# Mutants of a minibinder against an Aspergillaceae thioesterase domain-containing protein

Target, a thioesterase domain-containing protein: MAPKSNPSALDASSYRHPDRNGPYEPLRKATIRAMLEQGIEYNTLSENALSWADDQDPFGHVMAPAYVHYAGNCFVRLLESFQDRLKDKYSDLMSGRGIGPMTNQSTIKIKRVVKYPDLIIAGARISDVRSDRIHVVYSIWSVNQNAQVAEVHTWVVFFDHKQKRTANLIEEGSVYQSLHASLTERAAESSRTLKAWQEKQAQKADAKKANL

Starting minibinder: MKKEKIFYDSRGNPVTVIAEKNDDGSLDVTFIGDDGFYLFLEEYGIPVDPNSDPDEILNQKFN

The predicted pose of the binder on its target:
């Protein structure tokens, strides 16, 4: 049997026989590599098979809740990464019984049409850290297209549910100060990686103009 | 093109929704709420793609 010339999300779906080394795997790996090169954090990655019934409207367009779902999986992984630093305060974060996250602004930037079948890989990077909030960017990629199809930009407020006001992490004790410092370091690392990638793209554009 | 409208979620909280078509062909849909409440974006189950008209997005009924 001749191998397929193009991978398919059906090859990666839960209904397919688990041939883990099928032709889809090279495109999947290329997509993950491209995301990491742009500063996406590896531990936030989430793979989602596009559901024909659940993710699309009758005209084959992906609906806004699907993008929210893809970003939400990455957000959960991001919050889980706080566990070791927050120790006893981690349960407060995840349950909303103390200082916890509240997303108060979200921008969904739609770049390309996404249609079934596909494999969607989403991941996150922290792009700005303030005393009481963080800006998180989710990058959403189509494996079939080997391209970013959407971005989701969020402001996440640290909210004190007991005092009903925003929480300044720098002033909330050493555990939250440590979290703020860690988030700042992670945002700086992602920014350096993204900036290096952007410089590489500018060099490629200059080389292409030189060959014309 | 940029259009905006205030909607109210199922809990009665105001949410500003902004739809903007960018020069590069991408479409931005922005949801802005107050600091003290969670945006439940699943209430906005509209189809979106880069060719969606900002006016049509904002004229849809949510809820």
């Amino acid at each position: 049997m001749a191998p397929k010339s193009n991978p398919s999300a059906l090859d990666a779906s839960s209904y397919r026989h688990p041939d883990r080394n099928g032709p889809y795997e090279p495109l999947r790996k290329a997509t993950i590599r491209a995301m990491l090169e742009q500063g996406i954090e590896y531990n936030t990655l989430s793979e989602n098979a596009l559901s024909w019934a659940d993710d699309q409207d009758p005209f084959g367009h992906v609906m806004a809740p699907a993008y929210v779902h893809y970003a939400g999986n990455c957000f959960v992984r991001l919050l889980e990464s706080f566990q070791d630093r927050l120790k006893d305060k981690y349960s407060d974060l995840m349950s909303g019984r103390g200082i916890g996250p509240m997303t108060n602004q979200s921008t969904i930037k739609i770049k390309r049409v996404v249609k079934y079948p596909d494999l969607i890989i989403a991941g996150a990077r922290i792009s700005d850290v303030r005393s009481d909030r963080i800006h998180v960017v989710y990058s959403i990629w189509s494996v079939n297209q080997n391209a970013q199809v959407a971005e989701v930009h969020t402001w996440v407020v640290f909210f004190d549910h007991k005092q009903k006001r925003t929480a300044n992490l720098i002033e909330e004790g050493s555990v939250y100060q440590s979290l703020h410092a860690s988030l700042t370091e992670r945002a700086a690392e992602s920014s350096r990686t993204l900036k290096a990638w952007q410089e590489k793209q500018a060099q490629k554009a200059d080389a292409k103009k030189a060959n014309l | 093109m940029k259009k905006e409208k205030i909607f109210y979620d199922s809990r009665g909280n105001p949410v500003t929704v902004i739809a903007e078509k960018n020069d590069d062909g991408s479409l931005d849909v922005t949801f802005i709420g107050d600091d003290g409440f969670y945006l439940f974006l699943e209430e906005y189950g509209i189809p979106v793609d880069p060719n969606s008209d900002p006016d049509e997005i904002l004229n849809q009924k949510f809820n």

All structures and changes in binding described here are computational predictions, with no measurement to confirm them.

## D34L + P50W

This mutant scores below its parent, the starting design. Both positions lie in binder loops. L34 gains contact with target M102 and N104, while W50 covers the same target stretch as proline, I110 to V113. Binder I46 loses its backbone hydrogen bond to target A64, but V48 gains one, so the contacts do not clearly explain the decline.

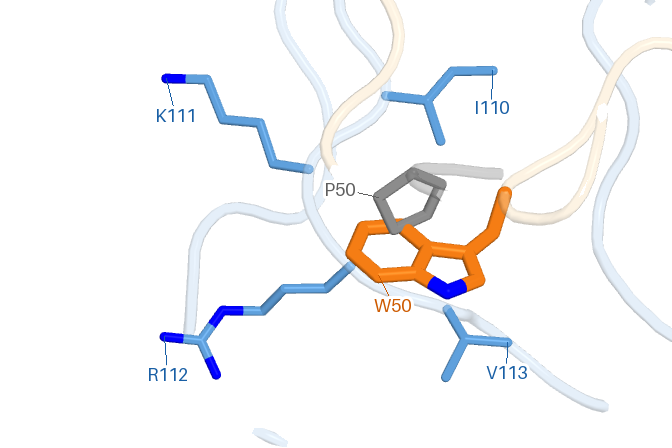
P50W beside target I110, K111, R112 and V113, with the old side chain gray, the new one orange and target residues blue. Here and below, any dashes link polar atoms that lie close in one sampled model; only those that persist from model to model count as bonds in the text.

## I32M + Y44R

The pair is predicted to be neutral, and the parent stays. On the binder's third strand, methionine rests against target Q105 as isoleucine does. Loop residue 44 only grazes target P65 as either tyrosine or arginine, suggesting that it contributes little.

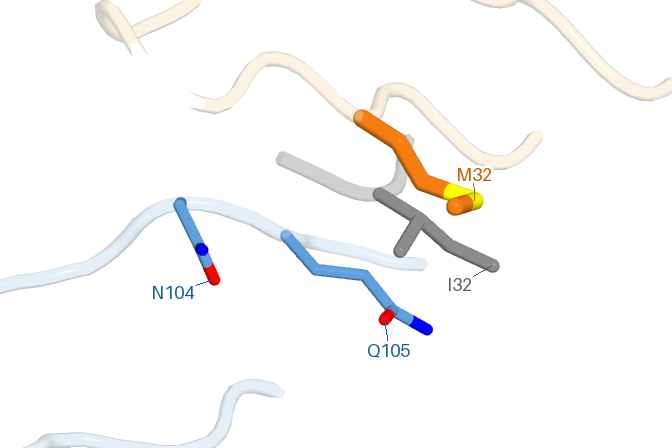
I32M with target N104 and Q105.

## I46V + D49I

Predicted affinity is essentially unchanged, and neither loop mutation is kept. V46 preserves the hydrogen bond to target A64, which uses only backbone atoms. I49 retains contact with target V113 and adds H61, with no evident net benefit.

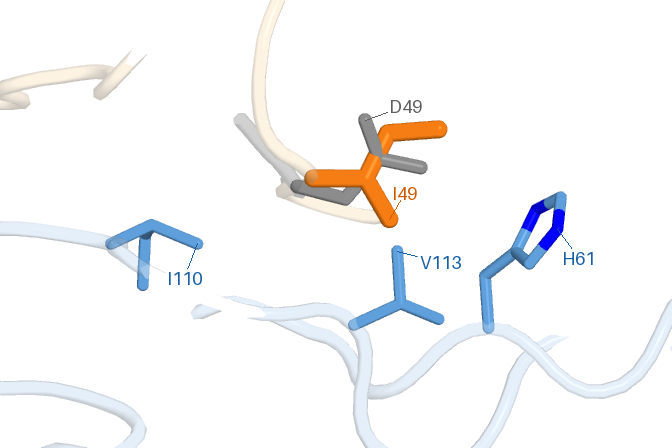
D49I with target H61, I110 and V113.

## V29Y + G36I + D49Q

The mutant ranks lower than the parent. Y29 keeps the third strand's backbone bond to target I108 and reaches I110. In the binder's first helix, I36 meets target T103, Q105 and S106, where glycine has no steady contact. Q49 trades target V113 for a hydrogen bond to H61. The binder shifts, so the added bulk may be accommodated at the expense of overall fit.

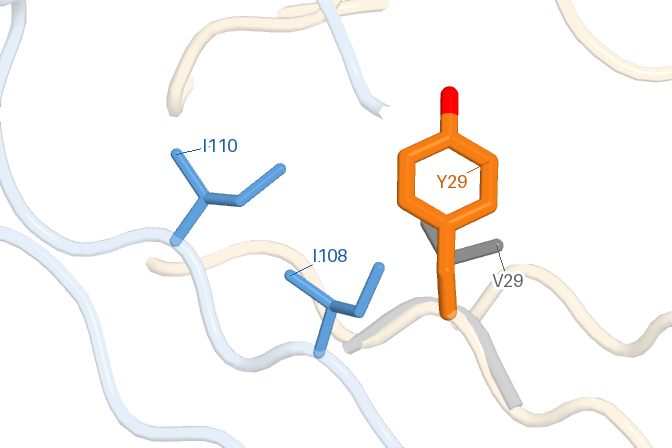
V29Y with target I108 and I110.

## N22D + V29M + D35W

This combination scores level with the parent and is set aside. D22, on the second strand, forms a salt bridge with target K109, and M29 keeps the backbone bond to target I108. Loop residue 35 goes from brushing target M102 to lying against F75, P101, M102 and T103, a largely nonpolar patch suited to tryptophan. Lost contacts with target T107 and Y67 may offset these gains.

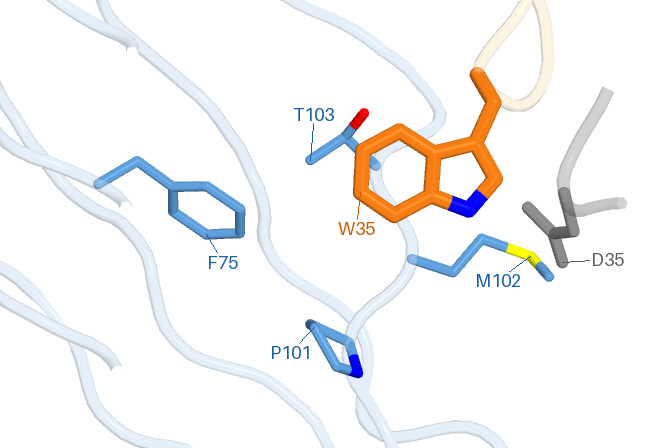
D35W with target F75, P101, M102 and T103, the old binder laid onto the new pose.

## L27I + D35N + D49E

Predicted affinity falls, so the parent is retained. I27, on the third strand, keeps leucine's backbone bond and side-chain contact with target I110. N35 settles against target M102 and hydrogen-bonds to the T103 backbone, while E49 leaves target V113 to bond with H61. These contacts offer no clear reason for the loss.

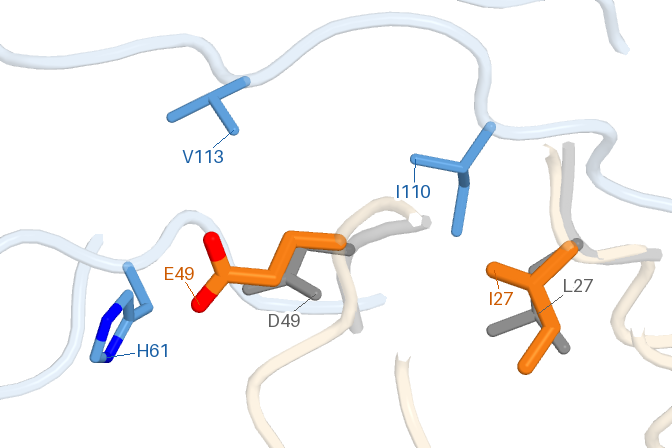
L27I and D49E with target H61, I110 and V113.

## S26T + V48F

The mutant comes out ahead in the prediction and becomes the parent. T26, on the third strand, touches target K111 more lightly than serine. In the loop, F48 keeps valine's contacts with target Y67 and I110, exchanges A64 for V62 and M63, and gains a backbone bond to V62. Closer engagement of this hydrophobic patch is a plausible cause, although the mutations are not tested separately.

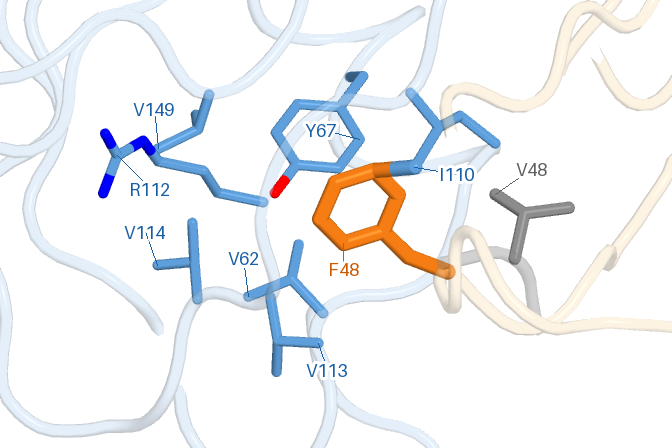
V48F with target V62, Y67, I110, R112, V113, V114 and V149.

## E42A + I46F

These mutations leave the ranking about the same and are not adopted. Alanine in the first helix gives up glutamate's light contact with target P65 and V68. F46 keeps the backbone bond to target A64 and also lays its side chain against that residue. Binder D35 loses its bonds to target N104 and R133 while gaining one to T103, so gains and losses may cancel.

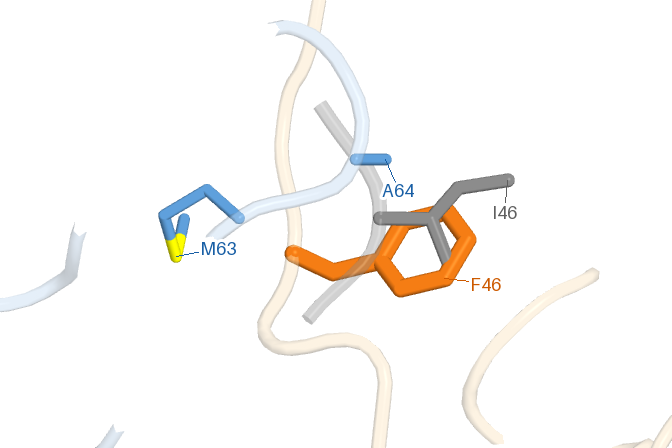
I46F with target M63 and A64.

## L27M + F37Y + F48L

The prediction is neutral, leaving the parent in place. M27 engages target I110 as leucine does, and helix residue 37 still only skims target M102 and T103. L48 keeps the contacts of phenylalanine and adds target A64, suggesting that this site does not require an aromatic ring.

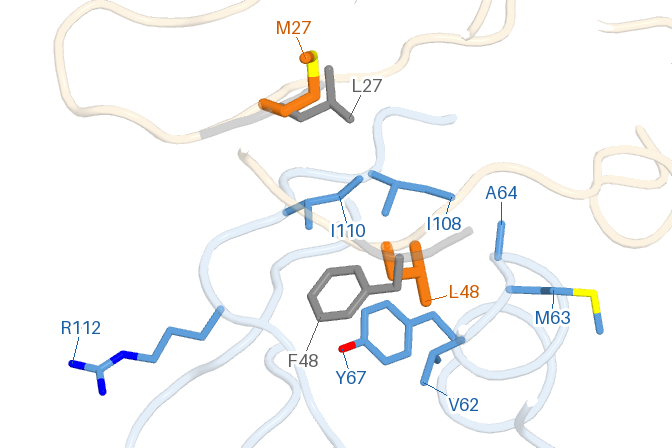
F48L and L27M with target V62, M63, A64, Y67, I108 and I110.

## V29K + L39G

The mutant scores far below the parent, and no reliable binding arrangement is predicted. In the parent, V29 pairs with target I108, and helix residue L39 lies along target T103, N104 and Q105. Lysine brings charge to a hydrophobic region, while glycine removes a side chain and tends to destabilize helices. Either could disrupt the fold or the interface.

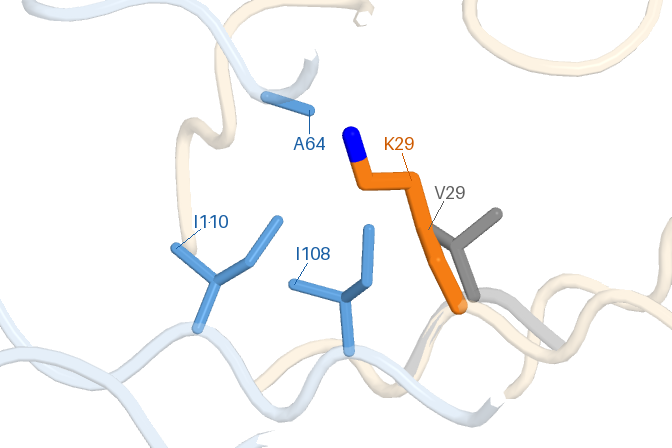
V29K with target A64, I108 and I110, the mutant laid onto the parent's pose.

## F31L + L39A + L41A

Together these are predicted to be deleterious. On the third strand, L31 keeps the backbone bond to target S106 but loses phenylalanine's contact with I108. In the helix, A39 lets go of target T103 to Q105, and A41 keeps target V68 but exchanges S106 for P65. All three side chains shrink, probably leaving the interface less well filled.

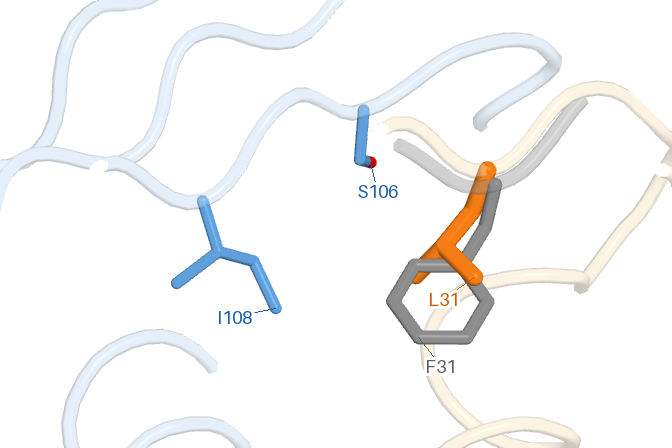
F31L with target S106 and I108.

## F31M + F37Y + G45A

This mutant also ranks lower. M31 still bonds to target S106 and contacts I108, Y37 remains marginal, and A45 brings the loop against target P65 and V68. Elsewhere, binder L27 loses side-chain contact with target I110, and I46 loses its bond to target A64. Replacing the rigid ring or the flexible glycine may unsettle these neighbors.

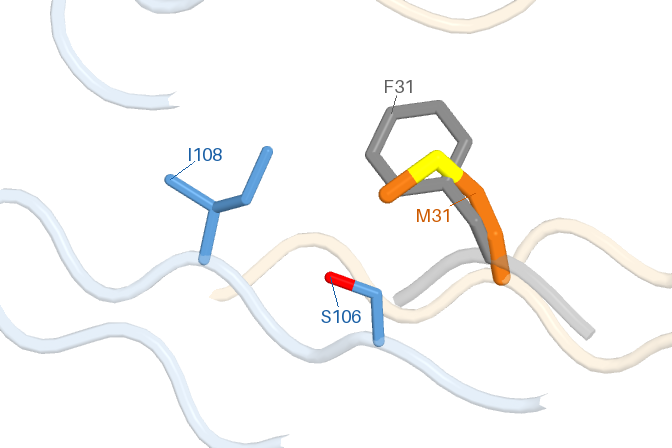
F31M with target S106 and I108.

## D28F + F31Y + D34N

Predicted affinity falls sharply. F28, on the third strand, contacts target T107 and K109 but cannot form aspartate's salt bridge with the lysine. Y31 keeps its ties to target S106 and I108, though it adds a polar hydroxyl, and N34 remains peripheral. Binder contacts with target I110, A64 and Y67 are also lost, so the salt bridge may be only part of the explanation.

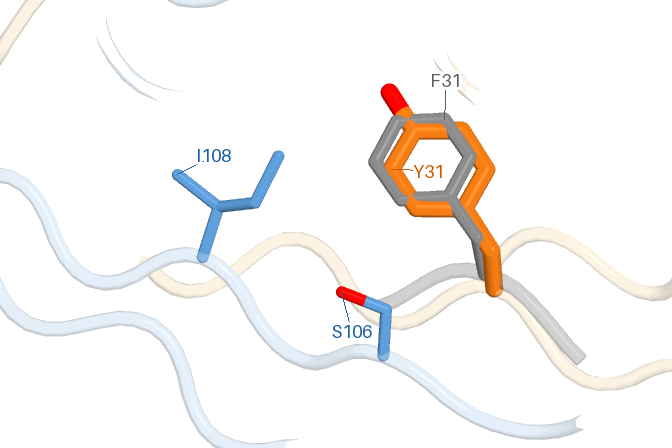
F31Y with target S106 and I108.

## F37M + I46F + F48V

The mutant scores far above the parent and replaces it. Flexible M37 lies along target T103, N104 and Q105, an area phenylalanine hardly reaches. F46 adds side-chain contact with target A64 and I110. V48 restores the starting residue, yet keeps the backbone bond to target V62 and contacts V62, A64, Y67 and I110. Since I46F is neutral alongside E42A and F48, its ring may fit better beside a smaller residue 48. M37 could equally account for the gain.

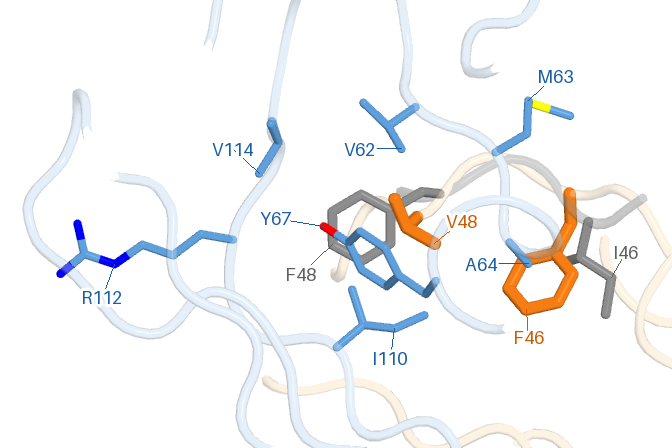
F48V and I46F with target V62, M63, A64, Y67, I110, R112 and V114.

## L27I + D35T

The pair comes out far behind the new parent in the prediction. I27 again preserves the contacts with target I110, but T35 withdraws from target M102, and nearby binder M37 loses target T103 and N104. Loosening at this end may explain the drop. However, both mutants containing L27I rank lower, so branching close to the backbone at position 27 is also suspect.

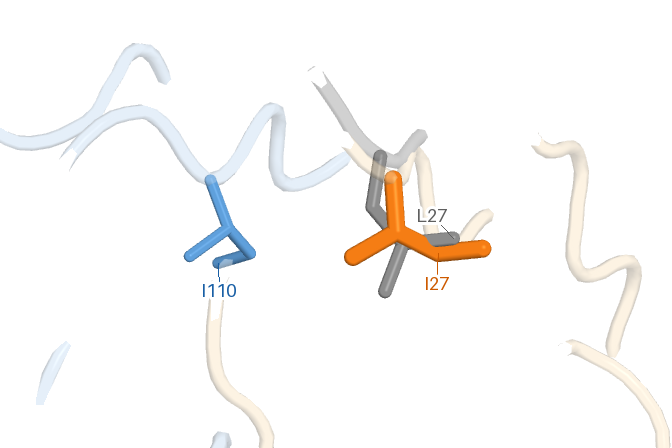
L27I with target I110.

## F31Q + V48R + D49F

Predicted affinity drops steeply, and the parent stands. Q31 keeps the backbone bond to target S106 but loses I108. R48 abandons target V62, A64, Y67 and I110, only brushing M63, and F49 leaves target V113. The binder shifts, and its L27 detaches from target I110. Polar and charged replacements probably suit these hydrophobic sites poorly.

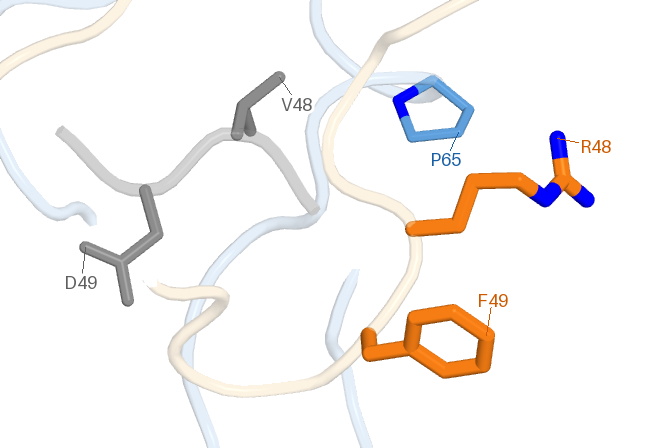
V48R and D49F with target P65, the old binder laid onto the new pose.

## Final design and target preferences

The best design carries S26T + F37M + I46F and ranks far above the start, with a confidently predicted interface.

Final minibinder: MKKEKIFYDSRGNPVTVIAEKNDDGTLDVTFIGDDGMYLFLEEYGFPVDPNSDPDEILNQKFN

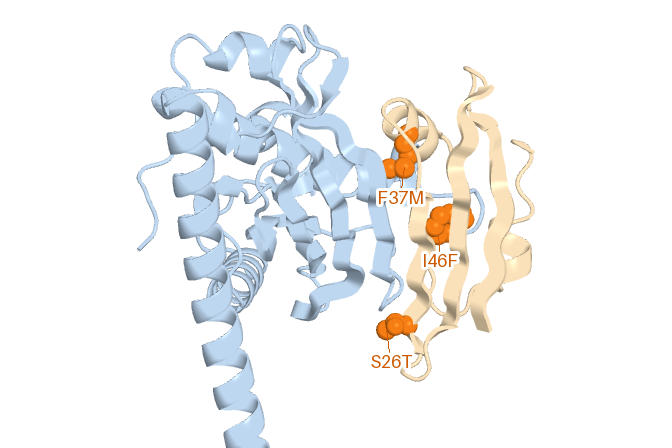
The final complex, with the target pale blue, the binder pale orange and side chains that differ from the start as orange spheres.

The predictions favor a binder that pairs edge to edge with the target strand, through backbone bonds from binder L27, V29, F31 and G33 to target I110, I108, S106 and N104. Along this edge they favor leucine or methionine at 27, valine or methionine at 29, and phenylalanine at 31, where every replacement occurs in a lower-ranking mutant. Binder D28 complements target K109, and T30 hydrogen-bonds to target T107.

On either side, hydrophobic contact is favored. Binder M37 covers target T103 to Q105, Y38 and L41 meet target V68, and F46 with V48 occupies the patch formed by target V62, A64, Y67 and I110.

The predictions argue against positive charge at binder positions 29 and 48, isoleucine at 27, and trimming the helix leucines at 39 and 41, although each is tested only alongside other mutations. Extra contacts alone do not ensure higher predicted affinity, particularly when they come at the cost of existing ones.